# Designing a minibinder for a *Desulfobaculum bizertense* Fe-S protein

The target is the Fe-S metabolism associated domain-containing protein from *Desulfobaculum bizertense*.

Target sequence: MSIEQRQEQILKTLNAFPNASDRYEYIIERGITQPQMDESERAKALRVPECKTGIWMNMSHDGKTLSLRLDSDSIIMRGILSLIQSVFHGADCTELENAAFTLHEAMDIGDFMNSDRAQGLSQLMQRIRHAASS

Starting binder sequence: MESEAEAEESFLFFLGVFYRFLLRRYKATLSSGPFSPEAIEAFAKLTEDLTEEAEEFYEELREQ

Modelled complex:
């Protein structure tokens, strides 16, 4: 499944919830289920600097396949990051620069997504897009 | 946020979401059998984490 198809599938899942409350509960469940990085992993990860809410990223590739691990101290943010991780972890590196990156802008997260967090997610997505462009 | 009343409404919405989520999870845990000490501790930690997140969100709303 392509990166674009994976993003579309997640958006369909989110849009199928009948109200914002059900959608947030889904995101919270994802955040609880997403394993947090321990101190050793965080020390090796990039802290995304554009956001006060802590976002940590460990990203690498072998020229073919992207490896991506995302974490946050915020449960809601961690749930959002788990969705982003599920799109891009294991993705074909040749798709990254040309794929439409829509998920972070198309998700309707409501008031949780203030300008600071939106900026952080945007910068995170740009880093993912350019992962194989050294 | 545009006003303090709107900030309070948004905060109360999140408290409602967190409470509903915790209630559902607690009922599911009861349905799966006796509580282990590990299950009790995990639920307590989850409650603490969600409460802290709600408090941080409230402070953000008040500062806007």
């Amino acid at each position: 499944m392509s990166i674009e198809q994976r993003q579309e599938q997640i958006l369909k899942t989110l849009n199928a919830f009948p109200n914002a409350s059900d959608r947030y509960e889904y995101i919270i469940e994802r955040g609880i289920t997403q394993p947090q990085m321990d101190e050793s992993e965080r020390a090796k990860a990039l802290r995304v600097p554009e956001c006060k809410t802590g976002i940590w990223m460990n990203m690498s590739h072998d020229g073919k396949t992207l490896s991506l691990r995302l974490d946050s101290d915020s449960i809601i943010m961690r749930g959002i990051l788990s969705l982003i991780q599920s799109v891009f972890h294991g993705a074909d590196c040749t798709e990254l620069e040309n794929a439409a990156f829509t998920l972070h802008e198309a998700m309707d997260i409501g008031d949780f997504m203030n300008s600071d967090r939106a900026q952080g997610l945007s910068q995170l997505m740009q880093r993912i897009r350019h992962a194989a462009s050294s | 946020m545009e006003s303090e009343a709107e900030a309070e409404e948004s905060f109360l919405f999140f408290l409602g979401v967190f409470y509903r989520f915790l209630l559902r999870r607690y009922k599911a845990t009861l349905s799966s059998g006796p509580f282990s000490p590990e299950a009790i501790e995990a639920f307590a930690k989850l409650t603490e984490d969600l409460t802290e997140e709600a408090e941080e969100f409230y402070e953000e709303l008040r500062e806007q």

Both the structures and the effects on binding are computational predictions, not measured in any experiment.

## The first helix along target residues 20 to 32

The first design makes the binder edits F18L, F21W, R24K and E60M, and scores below the starting sequence, which remains the parent sequence. The smaller L18 still meets target I28 but loses I76, while M60 trades a salt bridge to target R117 for packing. A new hydrogen bond from W21 to target E29 and a bridge from binder E56 to R117 apparently do not compensate. K24 preserves the charge pairing with target E25.

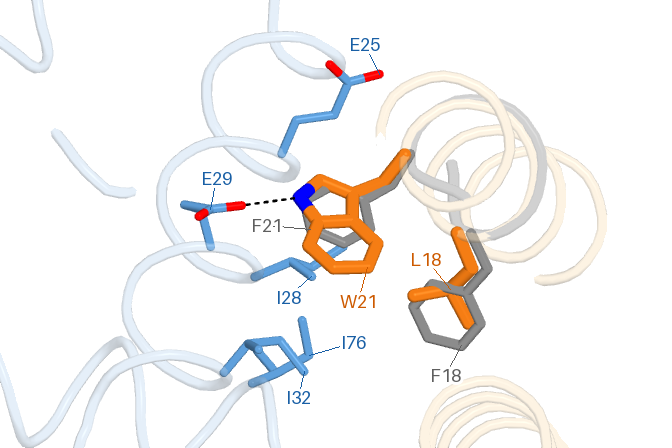
F21W and F18L near target E25, I28, E29, I32 and I76, with old side chains gray, new ones orange and target residues blue. Only one of the repeated predictions is pictured each time, with dashes for its possible hydrogen bonds; only those that persist from model to model count as bonds in the text.

Combining E2K, F14L, F21V and A28R is predicted to stabilize the complex, and this design becomes the parent sequence. K2, in the binder's opening loop, pairs with target D111. L14 gives up target F112, V21 gives up target E29 and I32, and R28 has no steady partner. Meanwhile, binder V17 and R24 settle against target E25, and R24 adds a salt bridge to E29. Removing bulky rings may let their neighbors fit better.

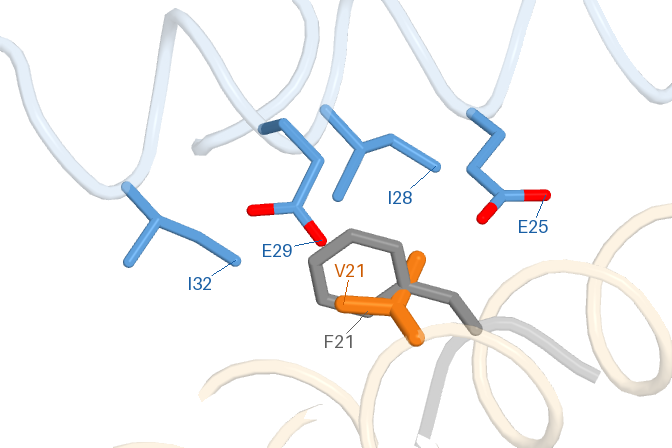
F21V beside target E25, I28, E29 and I32.

F13M, R20A, V21S and R25Y together are expected to hurt badly, and are dropped. Without R20, the binder loses a hydrogen bond to target S21 and salt bridges to D22 and E25. Y25 cannot pair with the charge of target E29, although binder R28 steps in. M13 loses target A20, and the new serine only grazes the surface, so both polar and nonpolar contacts thin out.

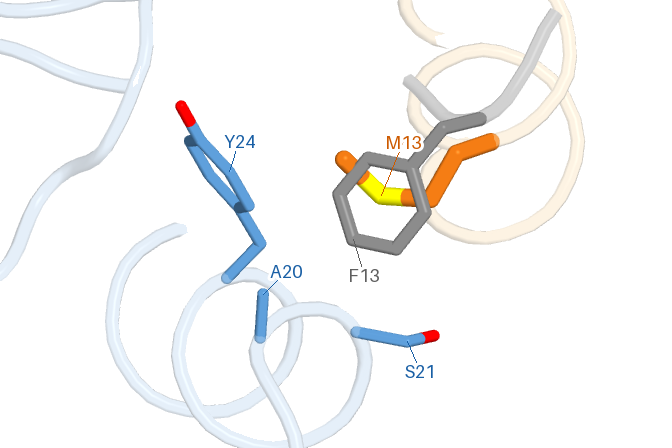
F13M beside target A20, S21 and Y24.

The reversion K2E is predicted to be harmless, and the parent sequence keeps K2. Glutamate loses the contact with target D111, as one would expect of like charges. That salt bridge therefore seems dispensable, and the earlier gain probably came from among F14L, F21V and A28R.

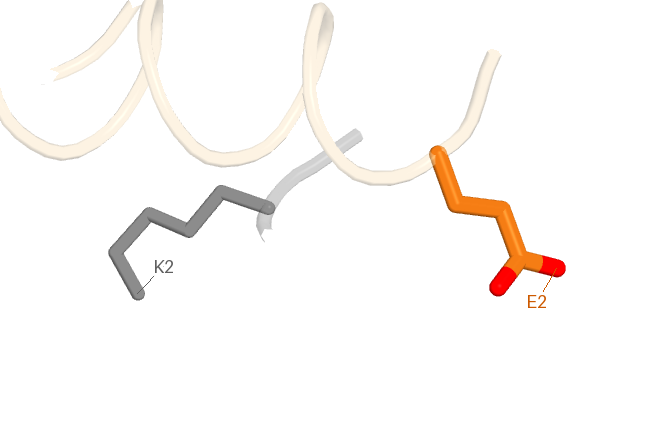
K2E, with the old binder laid onto the new pose and no target residue near enough to draw.

## The second helix and the edges of the interface

A design with K2N, R25T, L46F and E53R scores far below the parent sequence. It cannot be placed reliably on the target, so only the old contacts offer clues. In the parent sequence, R25 and L46 lie against target I32, and E53 hydrogen-bonds to target S74 and the backbone of I75 and I76. A carboxylate can accept hydrogen bonds from backbone NH groups, whereas arginine's side chain cannot, making E53R a plausible contributor.

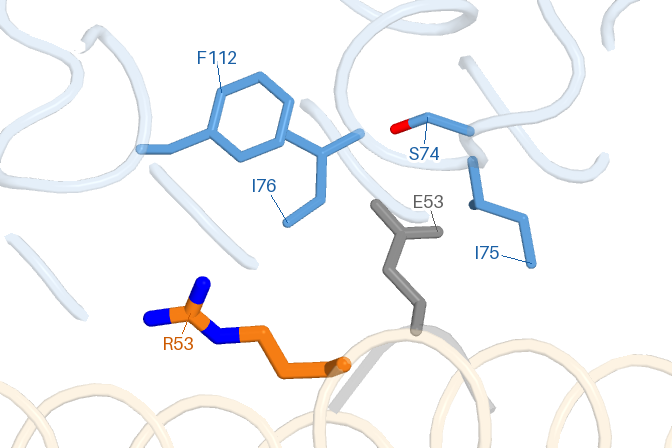
E53R laid onto the earlier design's pose, near target S74, I75, I76 and F112.

Y26A, in the first helix, is expected to make little difference and is not adopted. Neither the tyrosine nor the alanine has a steady contact with the target, which may be why so large a ring can go unmissed.

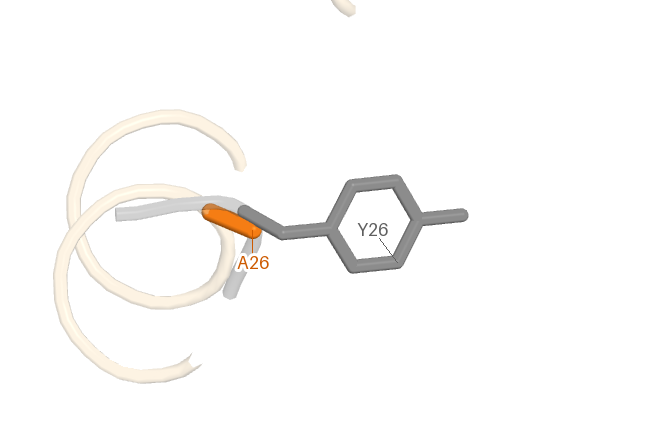
Y26A, with no target residue close enough to draw.

With S10A, the design scores level with the parent sequence, which keeps its serine. Removing this first-helix hydroxyl breaks a hydrogen bond to target D111. Such bonds can be worth little when water can satisfy the same groups.

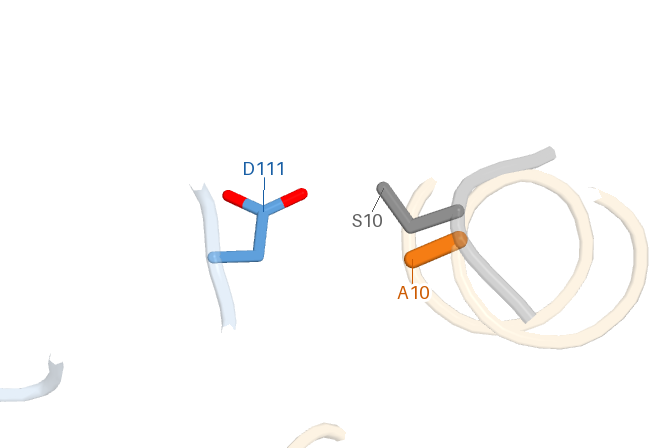
S10A beside target D111.

E60M alone is predicted to be harmless, though it is not carried forward. This second-helix position exchanges its salt bridge with target R117 for contact with N114. The bridge looks optional, suggesting that the first design's loss owed more to its other edits.

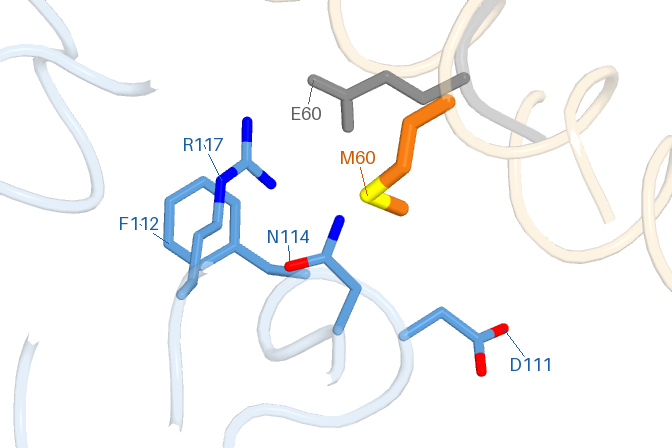
E60M among target D111, F112, N114 and R117.

## Packing and charge around target Y24 and E29

L14F, V17W, L46M and D49E are predicted to destabilize the complex greatly. W17 hydrogen-bonds to target S21 and reaches I109, but binder F13 loses its whole patch on target A20, S21 and Y24. Position 14 also loses target Y24, while M46 and E49 behave much like the residues they replace. The bulky tryptophan may displace F13, one helical turn away: a residue can gain contacts at its neighbor's expense.

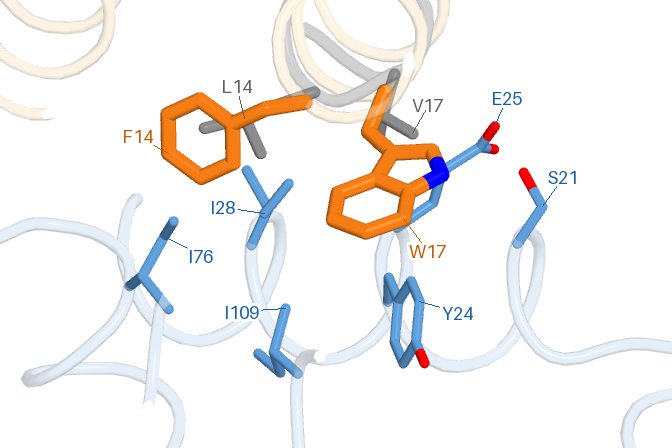
V17W and L14F near target S21, Y24, E25, I28, I76 and I109.

The single edit R25M is expected to hurt, so the arginine stays. Methionine still lies against target I32 but cannot form the salt bridge to E29. A long nonpolar chain thus seems insufficient here without the positive charge at its tip.

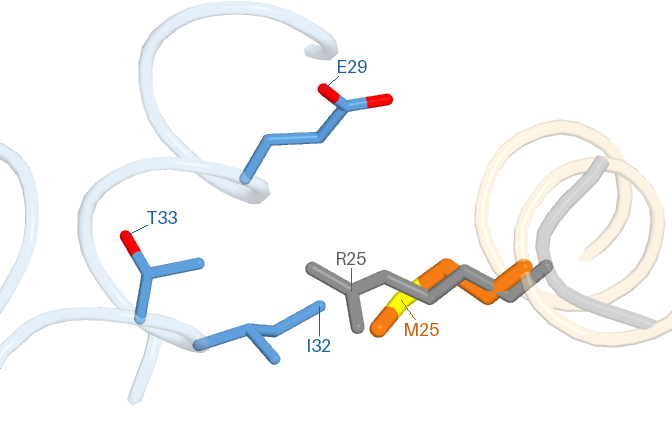
R25M beside target E29, I32 and T33.

Together, K2Y, L14F, F18M and V21W score below the parent sequence. Y2 hydrogen-bonds to target D111 and F14 keeps the leucine's partners, but M18 loses target I76 and only brushes I28. W21 hydrogen-bonds to target E29, while binder R24 loses its bridge to that residue and R25 leaves target I32. As in the first design, replacing F18 and introducing W21 come together, so their effects cannot be separated.

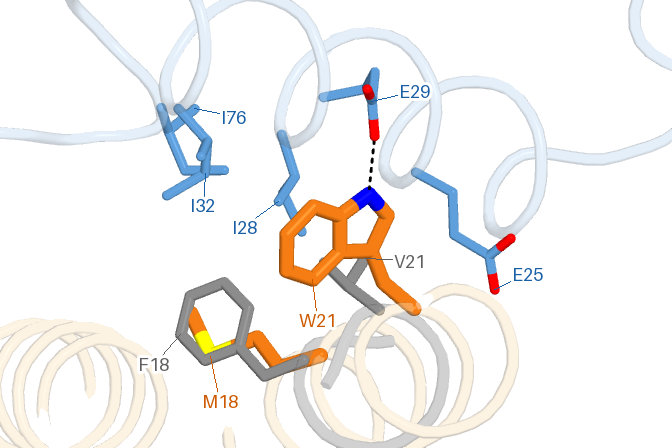
V21W and F18M near target E25, I28, E29, I32 and I76.

The set L14N, R20Y, R24L and L46F is predicted to be very harmful, and yields no trustworthy arrangement of the complex. In the parent sequence, L14 rests on target Y24 and I76, a poor setting for polar asparagine, and L46 meets target I32. Binder R20 and R24 together engage the target's acidic D22, E25 and E29. Losing those charges along with hydrophobic packing could explain the result.

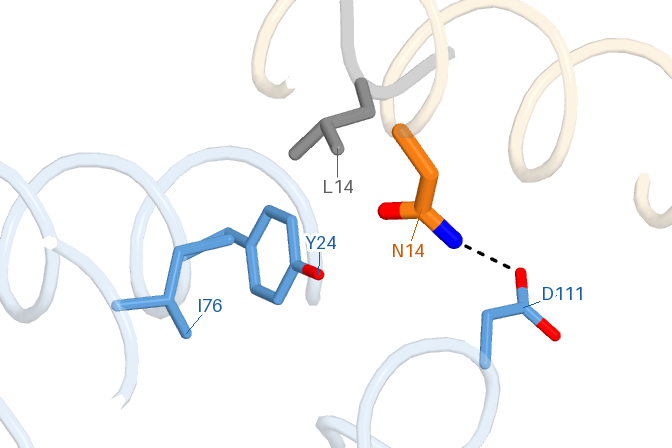
L14N near target Y24, I76 and D111.

F13W, Y26A, L50M and E60D are predicted to be helpful, and all enter the parent sequence. W13 covers target A20, S21 and Y24 with a broader ring, D60 keeps the bridge to target R117, and M50 makes only glancing contacts where leucine pressed against target I75. Binder R20 gains packing with target E25, as do V21 and R25 with target E29. Y26A is neutral alone, so the other edits are likelier sources of the gain, though none is isolated.

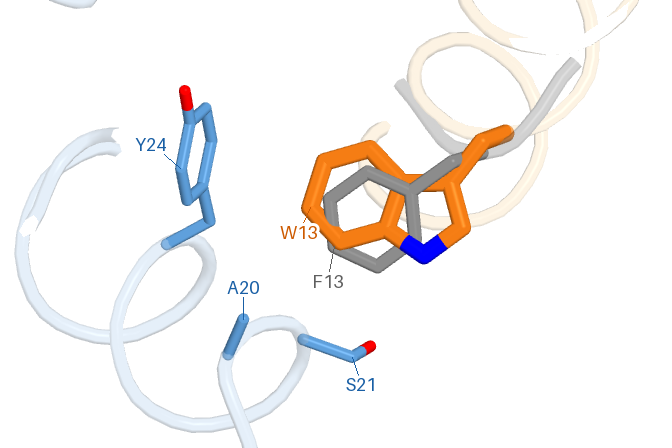
F13W beside target A20, S21 and Y24.

R25A is predicted to destabilize the complex and is set aside. Alanine reaches neither target E29 nor I32, removing both the salt bridge and the packing. Read alongside R25M, this supports a role for arginine's charge.

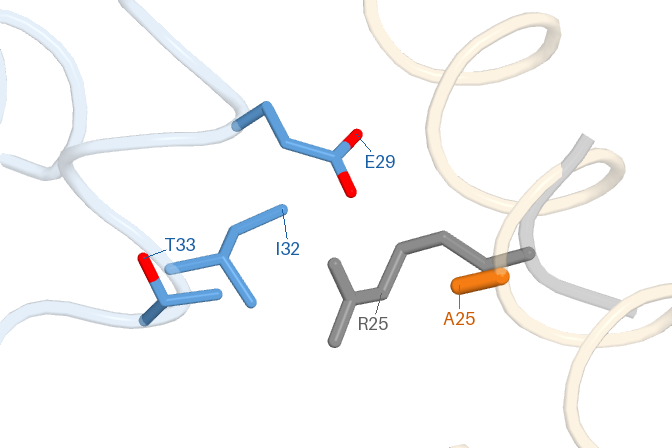
R25A beside target E29, I32 and T33.

## The binder's N-terminus and helical faces

M1P scores above the parent sequence and is carried forward. Neither residue makes steady contact with the target. Elsewhere, binder K2 loses packing and S10 its hydrogen bond with target D111, and R20 loses packing with target E25. The contacts do not explain this gain.

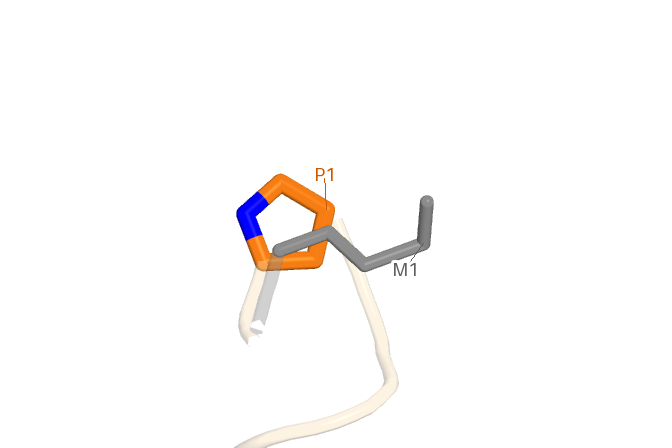
M1P, with no target residue close enough to draw.

R20Q, R25Q, R28Q and L46A are expected to hurt as a group. The edits remove salt bridges from R20 to target E25 and from R25 and R28 to target E29, which R28 reaches in this parent sequence. Q25 still hydrogen-bonds to E29, but A46 falls short of target I32. Neutral amides may be poor substitutes opposite these acids, and new contacts from binder W13, F18 and M50 do not rescue the design.

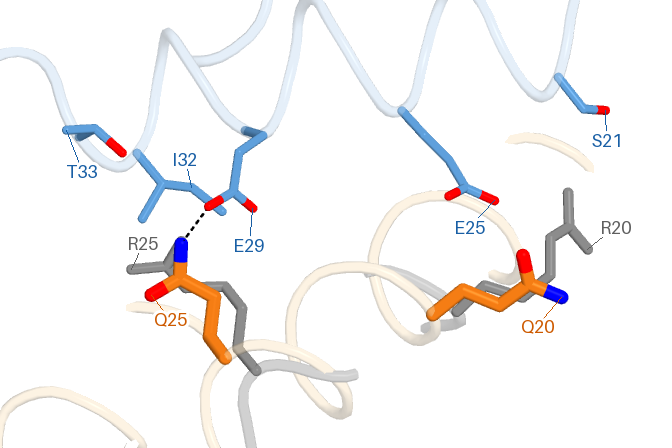
R25Q and R20Q near target S21, E25, E29, I32 and T33.

V21I is predicted to be harmful, so valine remains. Isoleucine keeps target E25 and I28 but loses E29. Binder R25 also loses packing, and R28 its salt bridge, with target E29, while V17 leaves target S21. The hydrogen bond from S10 to target D111 returns. Even one extra carbon may shift how the helix sits.

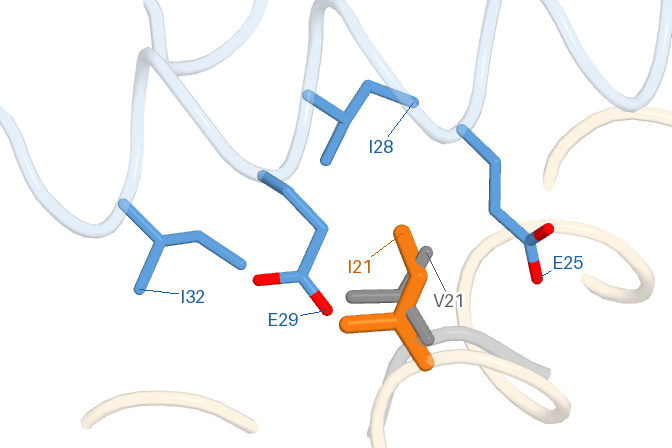
V21I beside target E25, I28, E29 and I32.

A design carrying R20L, R24Y, E53Y and L61R scores far below the parent sequence, and its position on the target is uncertain. It removes arginines that faced target E25 and E29, the carboxylate that bonded to target S74, I75 and I76, and a leucine that touched target D111. Any of these losses could contribute.

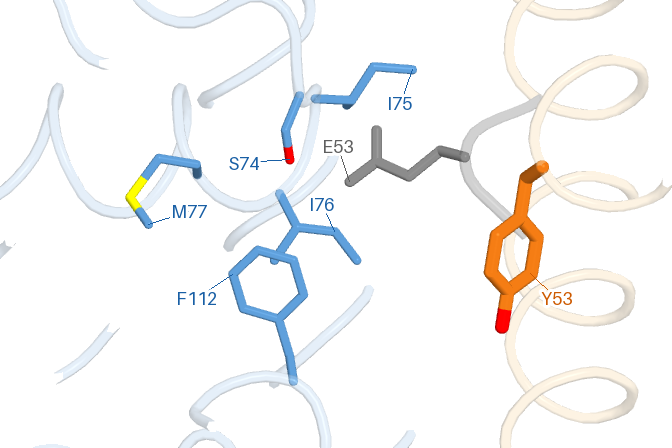
E53Y laid onto the earlier design's pose, near target S74, I75, I76, M77 and F112.

## What the target wants from a binder

The best design carries M1P, E2K, F13W, F14L, F21V, Y26A, A28R, L50M and E60D. It scores far above the start, and its interface is predicted with confidence.

Final binder sequence: PKSEAEAEESFLWLLGVFYRVLLRRAKRTLSSGPFSPEAIEAFAKLTEDMTEEAEEFYEDLREQ

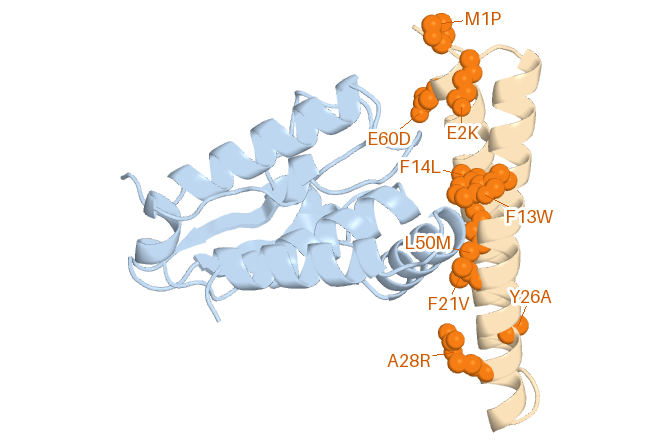
The whole final complex, with the target pale blue, the binder pale orange and side chains that differ from the start as orange spheres.

The predictions favor a hydrophobic strip on the binder's first helix: an aromatic ring at 13 over target A20, S21 and Y24, and L14, V17 and F18 across target Y24, I28 and I76. Binder position 21 does best with compact valine. Isoleucine alone is predicted to hurt there, and designs with tryptophan at 17 or 21 fare worse, although they include other edits.

Beside that strip, the predictions favor binder arginines at 20, 24, 25 and 28, facing target E25 and E29. The evidence is cleanest for R25 and comes from combined edits for the rest. On the second helix, they favor keeping L46 against target I32 and E53 at target S74 to I76, again judging from combined edits.

The binder's polar links from positions 2 and 10 to target D111, and from 60 to target R117, each appear dispensable, while proline at 1 is favored for no evident reason. The changes to avoid, by these predictions, are stripping the arginines, replacing the acid at 53, and crowding the middle of the hydrophobic strip or making it polar.